Interviewer: The target is holo-[acyl-carrier-protein] synthase from Veillonellaceae: MRCGIDIVQISRIEDMSMNHEKSLSRFFTEREIMYCRQRVRGQYASLAGIFAAKEAFFKALGTGFRKGKWTEVEIDHTDMGAPFFVFYGYYNQTAMALSGYMPALSISHDGDYAVAQVVWEIS

The starting nanobody, numbered sequentially along its chain, is: QLQLVESGGGLVQAGGSMRLSCAASGTIIDYYVGWHRQAPGKQRELVAKISKTRPGYDDSVKGRFTISRDNTKNTVYLQMNSLKVEDTAVYYCAAVPPGPGGMIYWGQGTQVTVSS

Here is the predicted structure of the unmutated complex.
């Protein structure tokens, strides 16, 4: 069993979006950006939650971000809105080598903060 | 439980072509489905992956391999062209359901041998 948790300031993500727009595509996939922008009043909270989810995943790996790209770790949502991971490239290879199970993910936000928790059965 | 069966492997000469199939026992329209391979003495590696609409490829196979799906047959294909000896491996199909957590479903594998 592995876990990771991360807390991200929503205003930090807002600043990145407004003042460093090229940085968004470094950290977020096009699908993630489109999903968040459809949530007009909550877009930065949603982006912050996704960023926290990626950080929590890297903590659960135990190595942090070392190789590959941030966009290889994508957060998608079920029809009911539950977040889950989709992996590509290096992080797909790394995740599949560690476990026969996908990491579980929960995201929440309140005030200027978003939090994400990863719980991952290693087997 | 979902079962995956790979087929289409065999012996092929370098420069040749081959198509692998991954037939699922149930609907996989929402699944992320990938082909992995494991050469002797090497780690299993991702070759190609397809979501509902978007394929992705390992750099070693870009331009040579194409992944596709036929949702009416619950089948995912890997078209392999311009095959090289280094493509020799057991090829595995993997399917990942959408949603938080969950078991990854693997097929039993199909051998591809590329001879010079």
């Amino acid at each position: 069993m592995r876990c990771g948790i991360d807390i991200v300031q929503i205003s930090r993500i807002e600043d990145m979006s407004m003042n460093h727009e090229k940085s968004l595509s470094r950290f977020f996939t096009e699908r993630e950006i489109m999903y968040c922008r459809q949530r007009v009043r909550g877009q930065y909270a949603s982006l912050a939650g996704i960023f926290a989810a990626k950080e929590a995943f890297f903590k659960a790996l135990g190595t942090g971000f070392r190789k590959g790209k941030w966009t290889e770790v994508e957060i998608d949502h079920t029809d009911m809105g539950a977040p889950f991971f989709v992996f590509y490239g290096y992080y797909n290879q790394t995740a599949m080598a560690l476990s026969g199970y996908m990491p579980a993910l929960s995201i929440s936000h309140d005030g200027d903060y978003a939090v994400a928790q990863v719980v991952w059965e290693i087997s | 439980q979902l079962q995956l069966v790979e087929s289409g492997g065999g012996l092929v000469q370098a420069g040749g072509s081959m198509r692998l199939s991954c037939a699922a026992s149930g609907t996989i329209i929402d699944y992320y489905v990938g082909w992995h391979r494991q050469a002797p003495g090497k780690q299993r590696e991702l070759v190609a992956k397809i979501s509902k609409t978007r394929p992705g490829y390992d750099d070693s196979v870009k331009g040579r391999f194409t992944i596709s799906r036929d949702n009416t047959k619950n089948t995912v294909y890997l078209q392999m062209n311009s095959l090289k000896v280094e493509d020799t491996a057991v090829y595995y199909c993997a399917a990942v359901p959408p949603g938080p957590g969950g078991m990854i479903y693997w097929g039993q594998g199909t051998q591809v041998t590329v001879s010079s």

Designer: Every structure and outcome here is a computed prediction, not a measurement.

Interviewer: G102I replaces a glycine in the binder's CDR3 loop whose backbone hydrogen-bonds to that of target Met102. Keep or toss?

Designer: Toss; predicted binding is far worse, and the mutant has no reliable placement. A branched side chain probably disrupts the close backbone pairing. The starting design remains the template, our best so far.

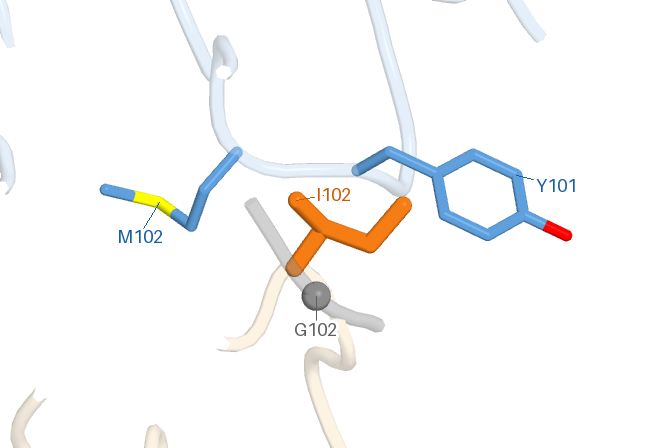
G102I, with the old residue in gray, the new in orange, and target Tyr101 and Met102 in blue. In every panel, a dashed line is a polar contact in that particular model; the text goes by what most predictions agree on, which may be fewer bonds.

Interviewer: In G99A/I104L, binder Gly99 originally grazes target Thr78 and Phe84. Binder Ile104 nestles against target Met96, Gly100, Tyr101 and Met102, pairing backbones with Gly100. What's the binding outcome?

Designer: A predicted reduction, with no trustworthy pose. Leucine's different branching may fit that patch less well, but the two mutations can't be separated.

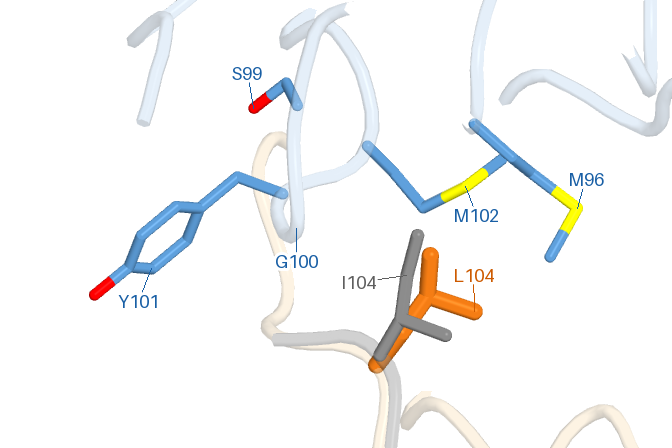
I104L beside target Met96, Gly100, Tyr101 and Met102.

Interviewer: G99N changes only that lightly touching glycine. How does it bind compared with the template?

Designer: About as well, in the prediction. Binder Asn99 finds no steady partner, and the pose shifts. The framework gains contacts with target Asn92 and Gln93, while the loops lose links to target Phe84, Phe87 and Pro103. These changes may offset each other.

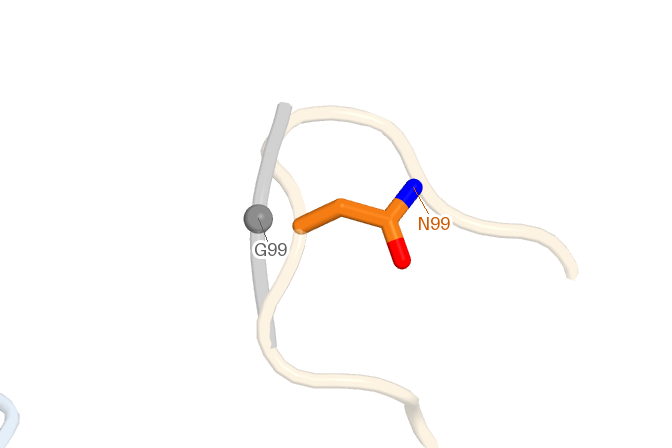
G99N, with the old binder laid onto the new pose and no target residue close enough to draw.

Interviewer: Sort G99S, at the same glycine, into a bin: stronger binder, weaker binder or no change.

Designer: No change is predicted. Serine makes no lasting contact either, and binder Lys49 loses its hydrogen bond to the backbone of target Phe87. Position 99 seems to contribute little directly.

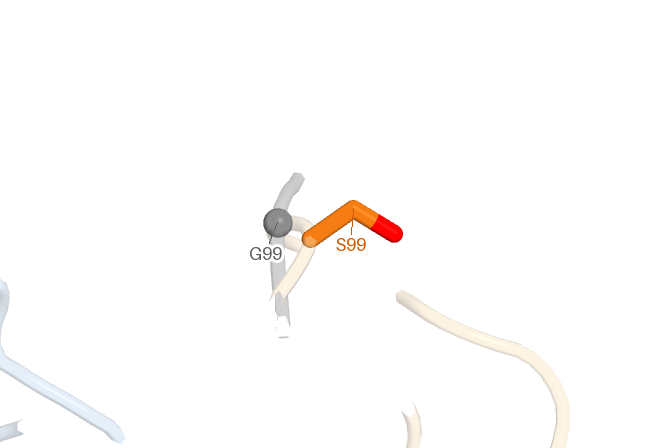
G99S, with the old binder overlaid on the new pose and no target residue within drawing range.

Interviewer: P98V/I104Y replaces binder Pro98, which rests on target Phe84, and Ile104, on the patch around target Met96 and Met102. Keep or toss?

Designer: Either; predicted binding is about the same, so the template stays. Binder Val98 touches target Thr78 and Phe84, while Tyr104 retains both methionines and the backbone bond. Binder His36 and Trp106 reach target Met96, perhaps compensating for a lost backbone bond to target Pro103.

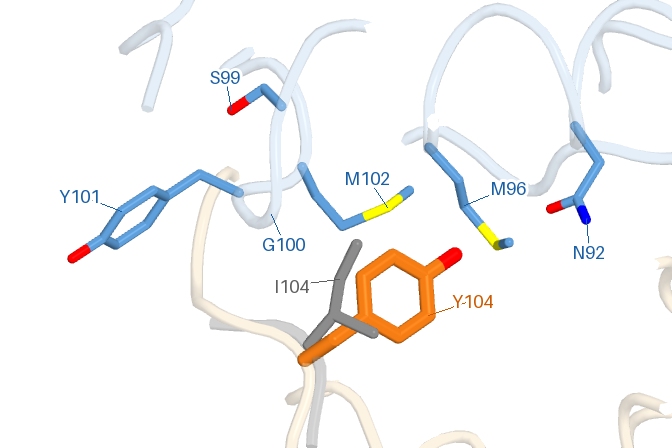
I104Y among target Asn92, Met96, Tyr101 and Met102.

Interviewer: I104W puts tryptophan where isoleucine meets those methionines. What happens to binding?

Designer: A large predicted reduction, with no dependable pose. The rigid double ring is probably too bulky to fit while the backbones stay paired.

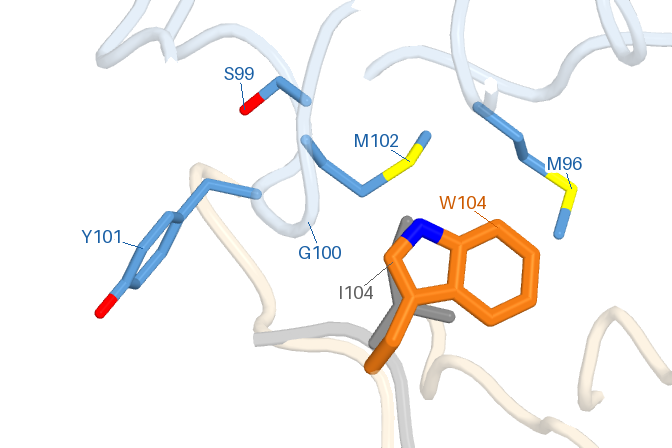
I104W beside target Met96 and the loop from Ser99 to Met102.

Interviewer: M103K replaces binder Met103, which leans on target Tyr101. How does this mutant compare?

Designer: It is predicted to bind far more tightly and becomes the template. Lys103 still lies against the tyrosine. Binder Tyr32 gains a hydrogen bond to target Arg31, and binder His36 bonds to target Asn92 and touches Met96. The interface may settle better overall, but the local contact doesn't explain so large a gain.

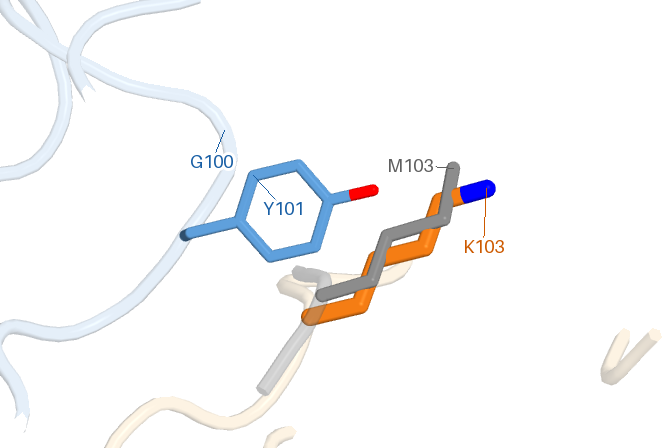
M103K next to target Gly100 and Tyr101.

Interviewer: P100F replaces binder Pro100, which sits against target Ala104. Stronger, weaker or no change?

Designer: Far weaker, by prediction. Phenylalanine only skims that alanine, and the pose shifts, costing binder Tyr32 its hydrogen bonds to target Arg31 and Asp76, and binder His36 its bond to target Asn92. Proline's compact, rigid ring probably helps shape the loop.

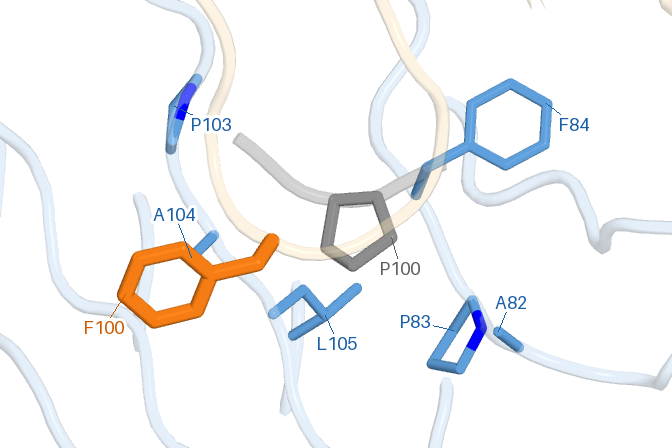
P100F near target Pro83, Phe84, Pro103 and Ala104.

Interviewer: I104Q puts glutamine in place of the isoleucine covering target Met96 and Gly100 through Met102. Keep or toss?

Designer: Toss; modelled binding worsens sharply. Glutamine keeps the backbone bond but none of the packing, and the binder shifts, losing those same Tyr32 and His36 bonds. A polar amide likely suits this greasy patch poorly.

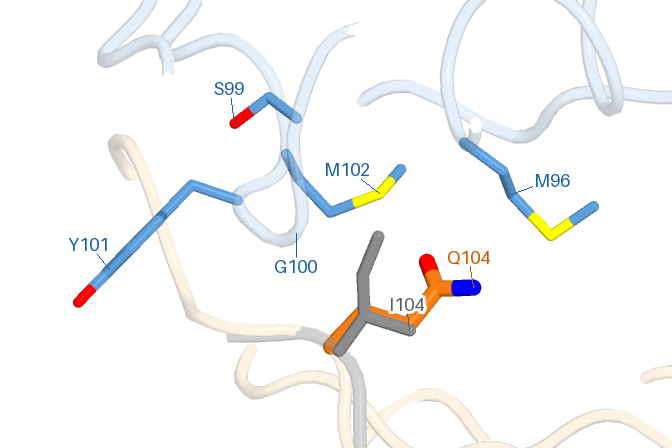
I104Q with target Met96, Gly100, Tyr101 and Met102.

Interviewer: What's the outcome of I104W at that same patch, now that the template carries M103K?

Designer: Again a large predicted reduction, with no credible placement. The neighboring lysine apparently does nothing to make room for tryptophan.

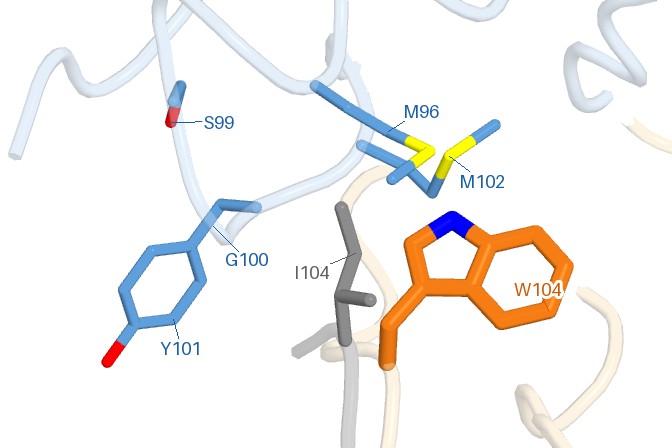
I104W near target Met96, Ser99, Tyr101 and Met102.

Interviewer: K103L replaces the binder lysine lying against target Tyr101. How does it bind relative to the template?

Designer: Much as the template does, by prediction, so lysine stays. Leucine keeps the tyrosine contact, suggesting that positive charge isn't required. The contacts don't reveal why methionine fares worse.

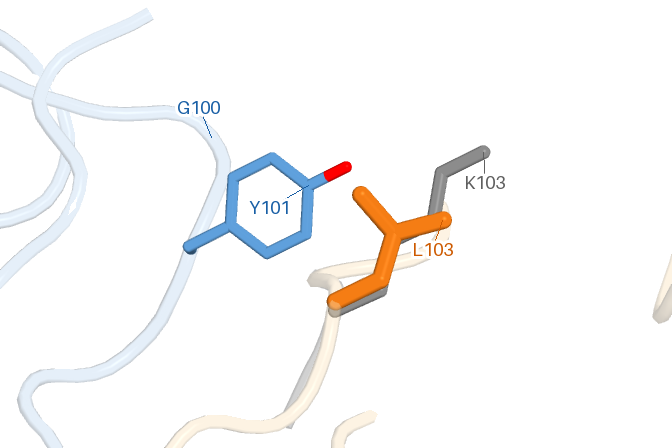
K103L beside target Gly100 and Tyr101.

Interviewer: G101F/I104Y changes binder Gly101, which pairs backbones with target Pro103, and the isoleucine on the methionine patch. Which bin?

Designer: A far weaker predicted binder. Phe101 touches target Ala104 but loses the backbone bond. Binder Tyr104 keeps target Gly100 and Met102 but not Met96 or Tyr101, and contacts with target Arg31 and Asn92 are lost elsewhere. The loop may need glycine's flexibility, though this pair doesn't isolate either mutation.

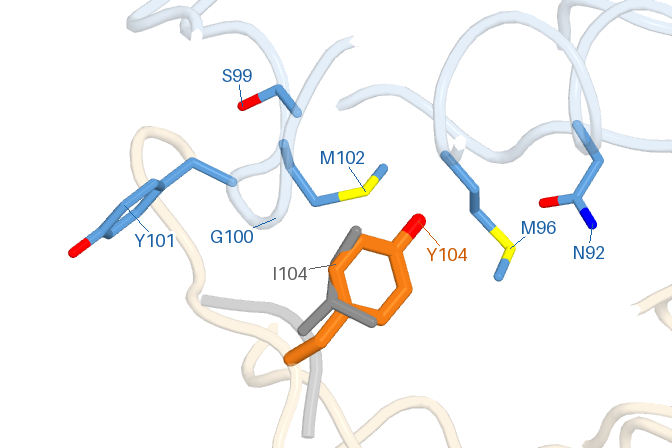
I104Y with target Asn92, Met96, Gly100 and Met102.

Interviewer: Y32Q/S51Y turns to the other loops. Binder Tyr32, in CDR1, hydrogen-bonds to target Arg31 and Asp76 and contacts Phe84 and Val86. Binder Ser51, in CDR2, just brushes target Arg31. Keep or toss?

Designer: Keep; predicted binding improves, and both mutations join the template. Binder Gln32 makes only glancing contacts, while Tyr51 lies against target Thr78 and Phe84. Binder Arg54 gains a salt bridge to target Asp76 and a hydrogen bond to the backbone of His77, though some contacts with target Tyr88, Asn92 and Met96 go. Perhaps CDR2 takes over the surface the old tyrosine vacates, but the credit belongs to the pair.

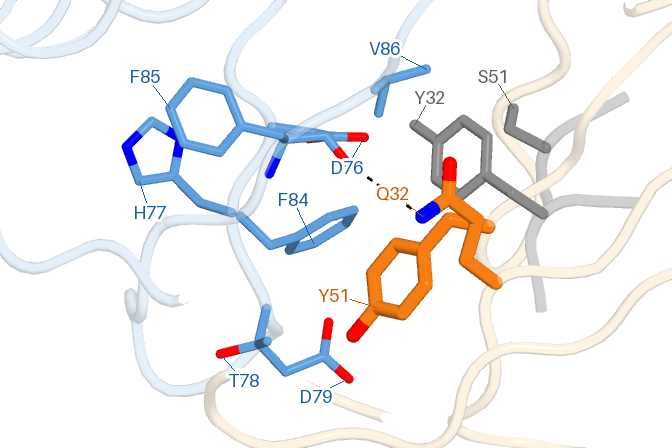
Y32Q/S51Y with target Asp76, His77, Thr78, Phe84 and Val86.

Interviewer: P55T replaces a CDR2 proline whose backbone now hydrogen-bonds to target Arg31. What's the binding outcome?

Designer: A predicted improvement, making this the template. Threonine itself hardly reaches target Tyr88, but the pose shifts. Binder Gln32 settles on target Val86, binder Lys49 meets target Tyr88, and the backbone of binder Leu46 bonds to target Gln93. A contact with target Thr78 and a salt bridge to Asp79 are lost, but binder Arg54 escapes the like charge of target Arg31. Removing proline may let the loop seat better.

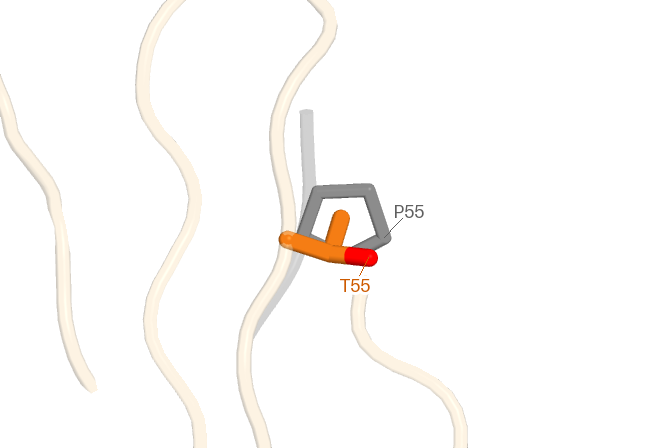
P55T, with the old binder superimposed on the new pose and no target residue near enough to show.

Interviewer: Binder Ile104 still covers target Met96 and Gly100 through Met102. How does I104Y alone compare with this template?

Designer: It is expected to bind about equally, so isoleucine stays. Tyrosine preserves those contacts; binder His36 gains target Met96, while binder Gly101 loses its bond to target Pro103. A single ring seems to fit. That casts suspicion on G101F in the earlier pair, although the template differs.

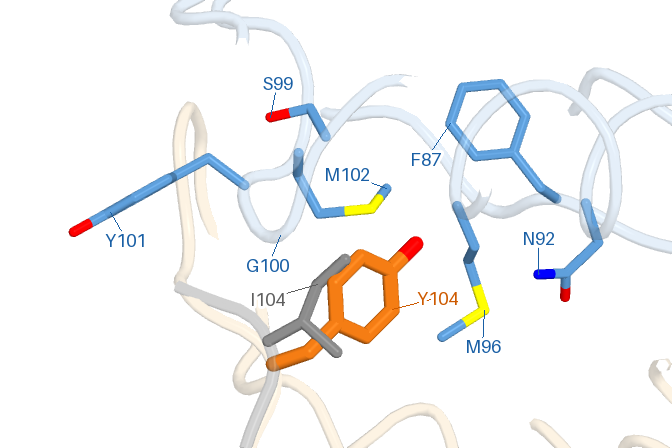
I104Y among target Phe87, Asn92, Met96, Tyr101 and Met102.

Interviewer: T53S trims a CDR2 threonine in faint contact with target Arg31. Stronger, weaker or no change?

Designer: No change in predicted binding, and the template stands. Serine touches the arginine just as lightly, so the methyl group probably matters little.

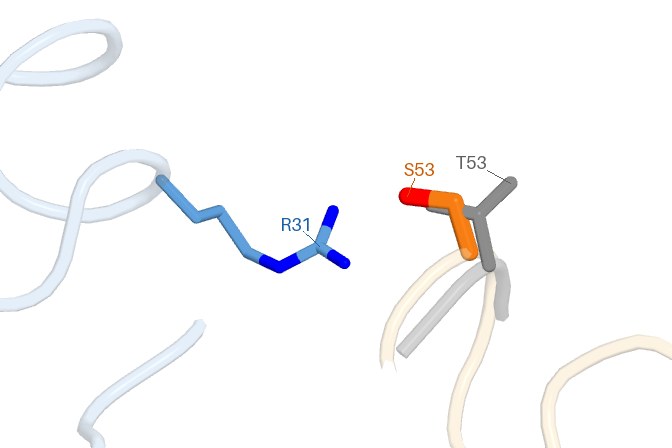
T53S beside target Arg31.

Interviewer: Which design ranks best overall?

Designer: The Y32Q/S51Y/P55T/M103K mutant, predicted to bind far better than the start, with a confidently modelled interface: QLQLVESGGGLVQAGGSMRLSCAASGTIIDYQVGWHRQAPGKQRELVAKIYKTRTGYDDSVKGRFTISRDNTKNTVYLQMNSLKVEDTAVYYCAAVPPGPGGKIYWGQGTQVTVSS

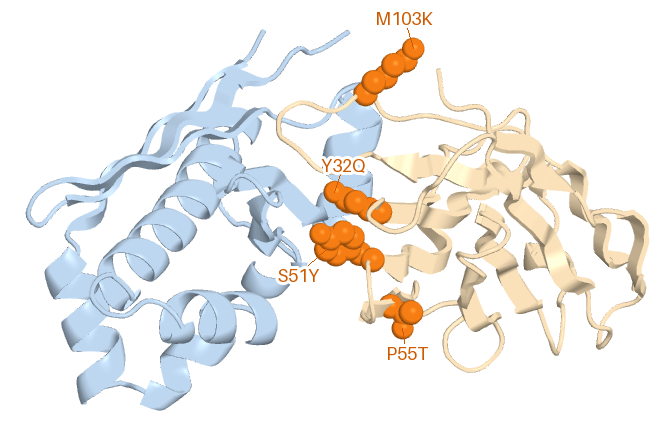
The whole final complex, with the target pale blue, the binder pale orange and the side chains of Y32Q/S51Y/P55T/M103K as orange spheres.

Interviewer: What does this target want from a binder?

Designer: The predictions favor a CDR3 that pairs backbones with the target's loop: binder Gly101, Gly102 and Ile104 with target Pro103, Met102 and Gly100, respectively. In the binder, they favor keeping both glycines and Pro100, with lysine or leucine at 103 against target Tyr101, and isoleucine or tyrosine at 104 against the methionines. Binder Val96, Pro98 and Trp106 add hydrophobic contacts.

Beside this, they favor binder Gln32 and Tyr51 together over target Phe84 and Val86, and threonine over proline at 55. In that pose, binder Lys52 and Arg54 form salt bridges with target Asp76 and Glu74, though no mutant tests them directly. Binder positions 53 and 99 tolerate the small polar replacements tried.

The predictions argue against tryptophan or glutamine at binder position 104, and against bulky side chains at 100, 102 and probably 101.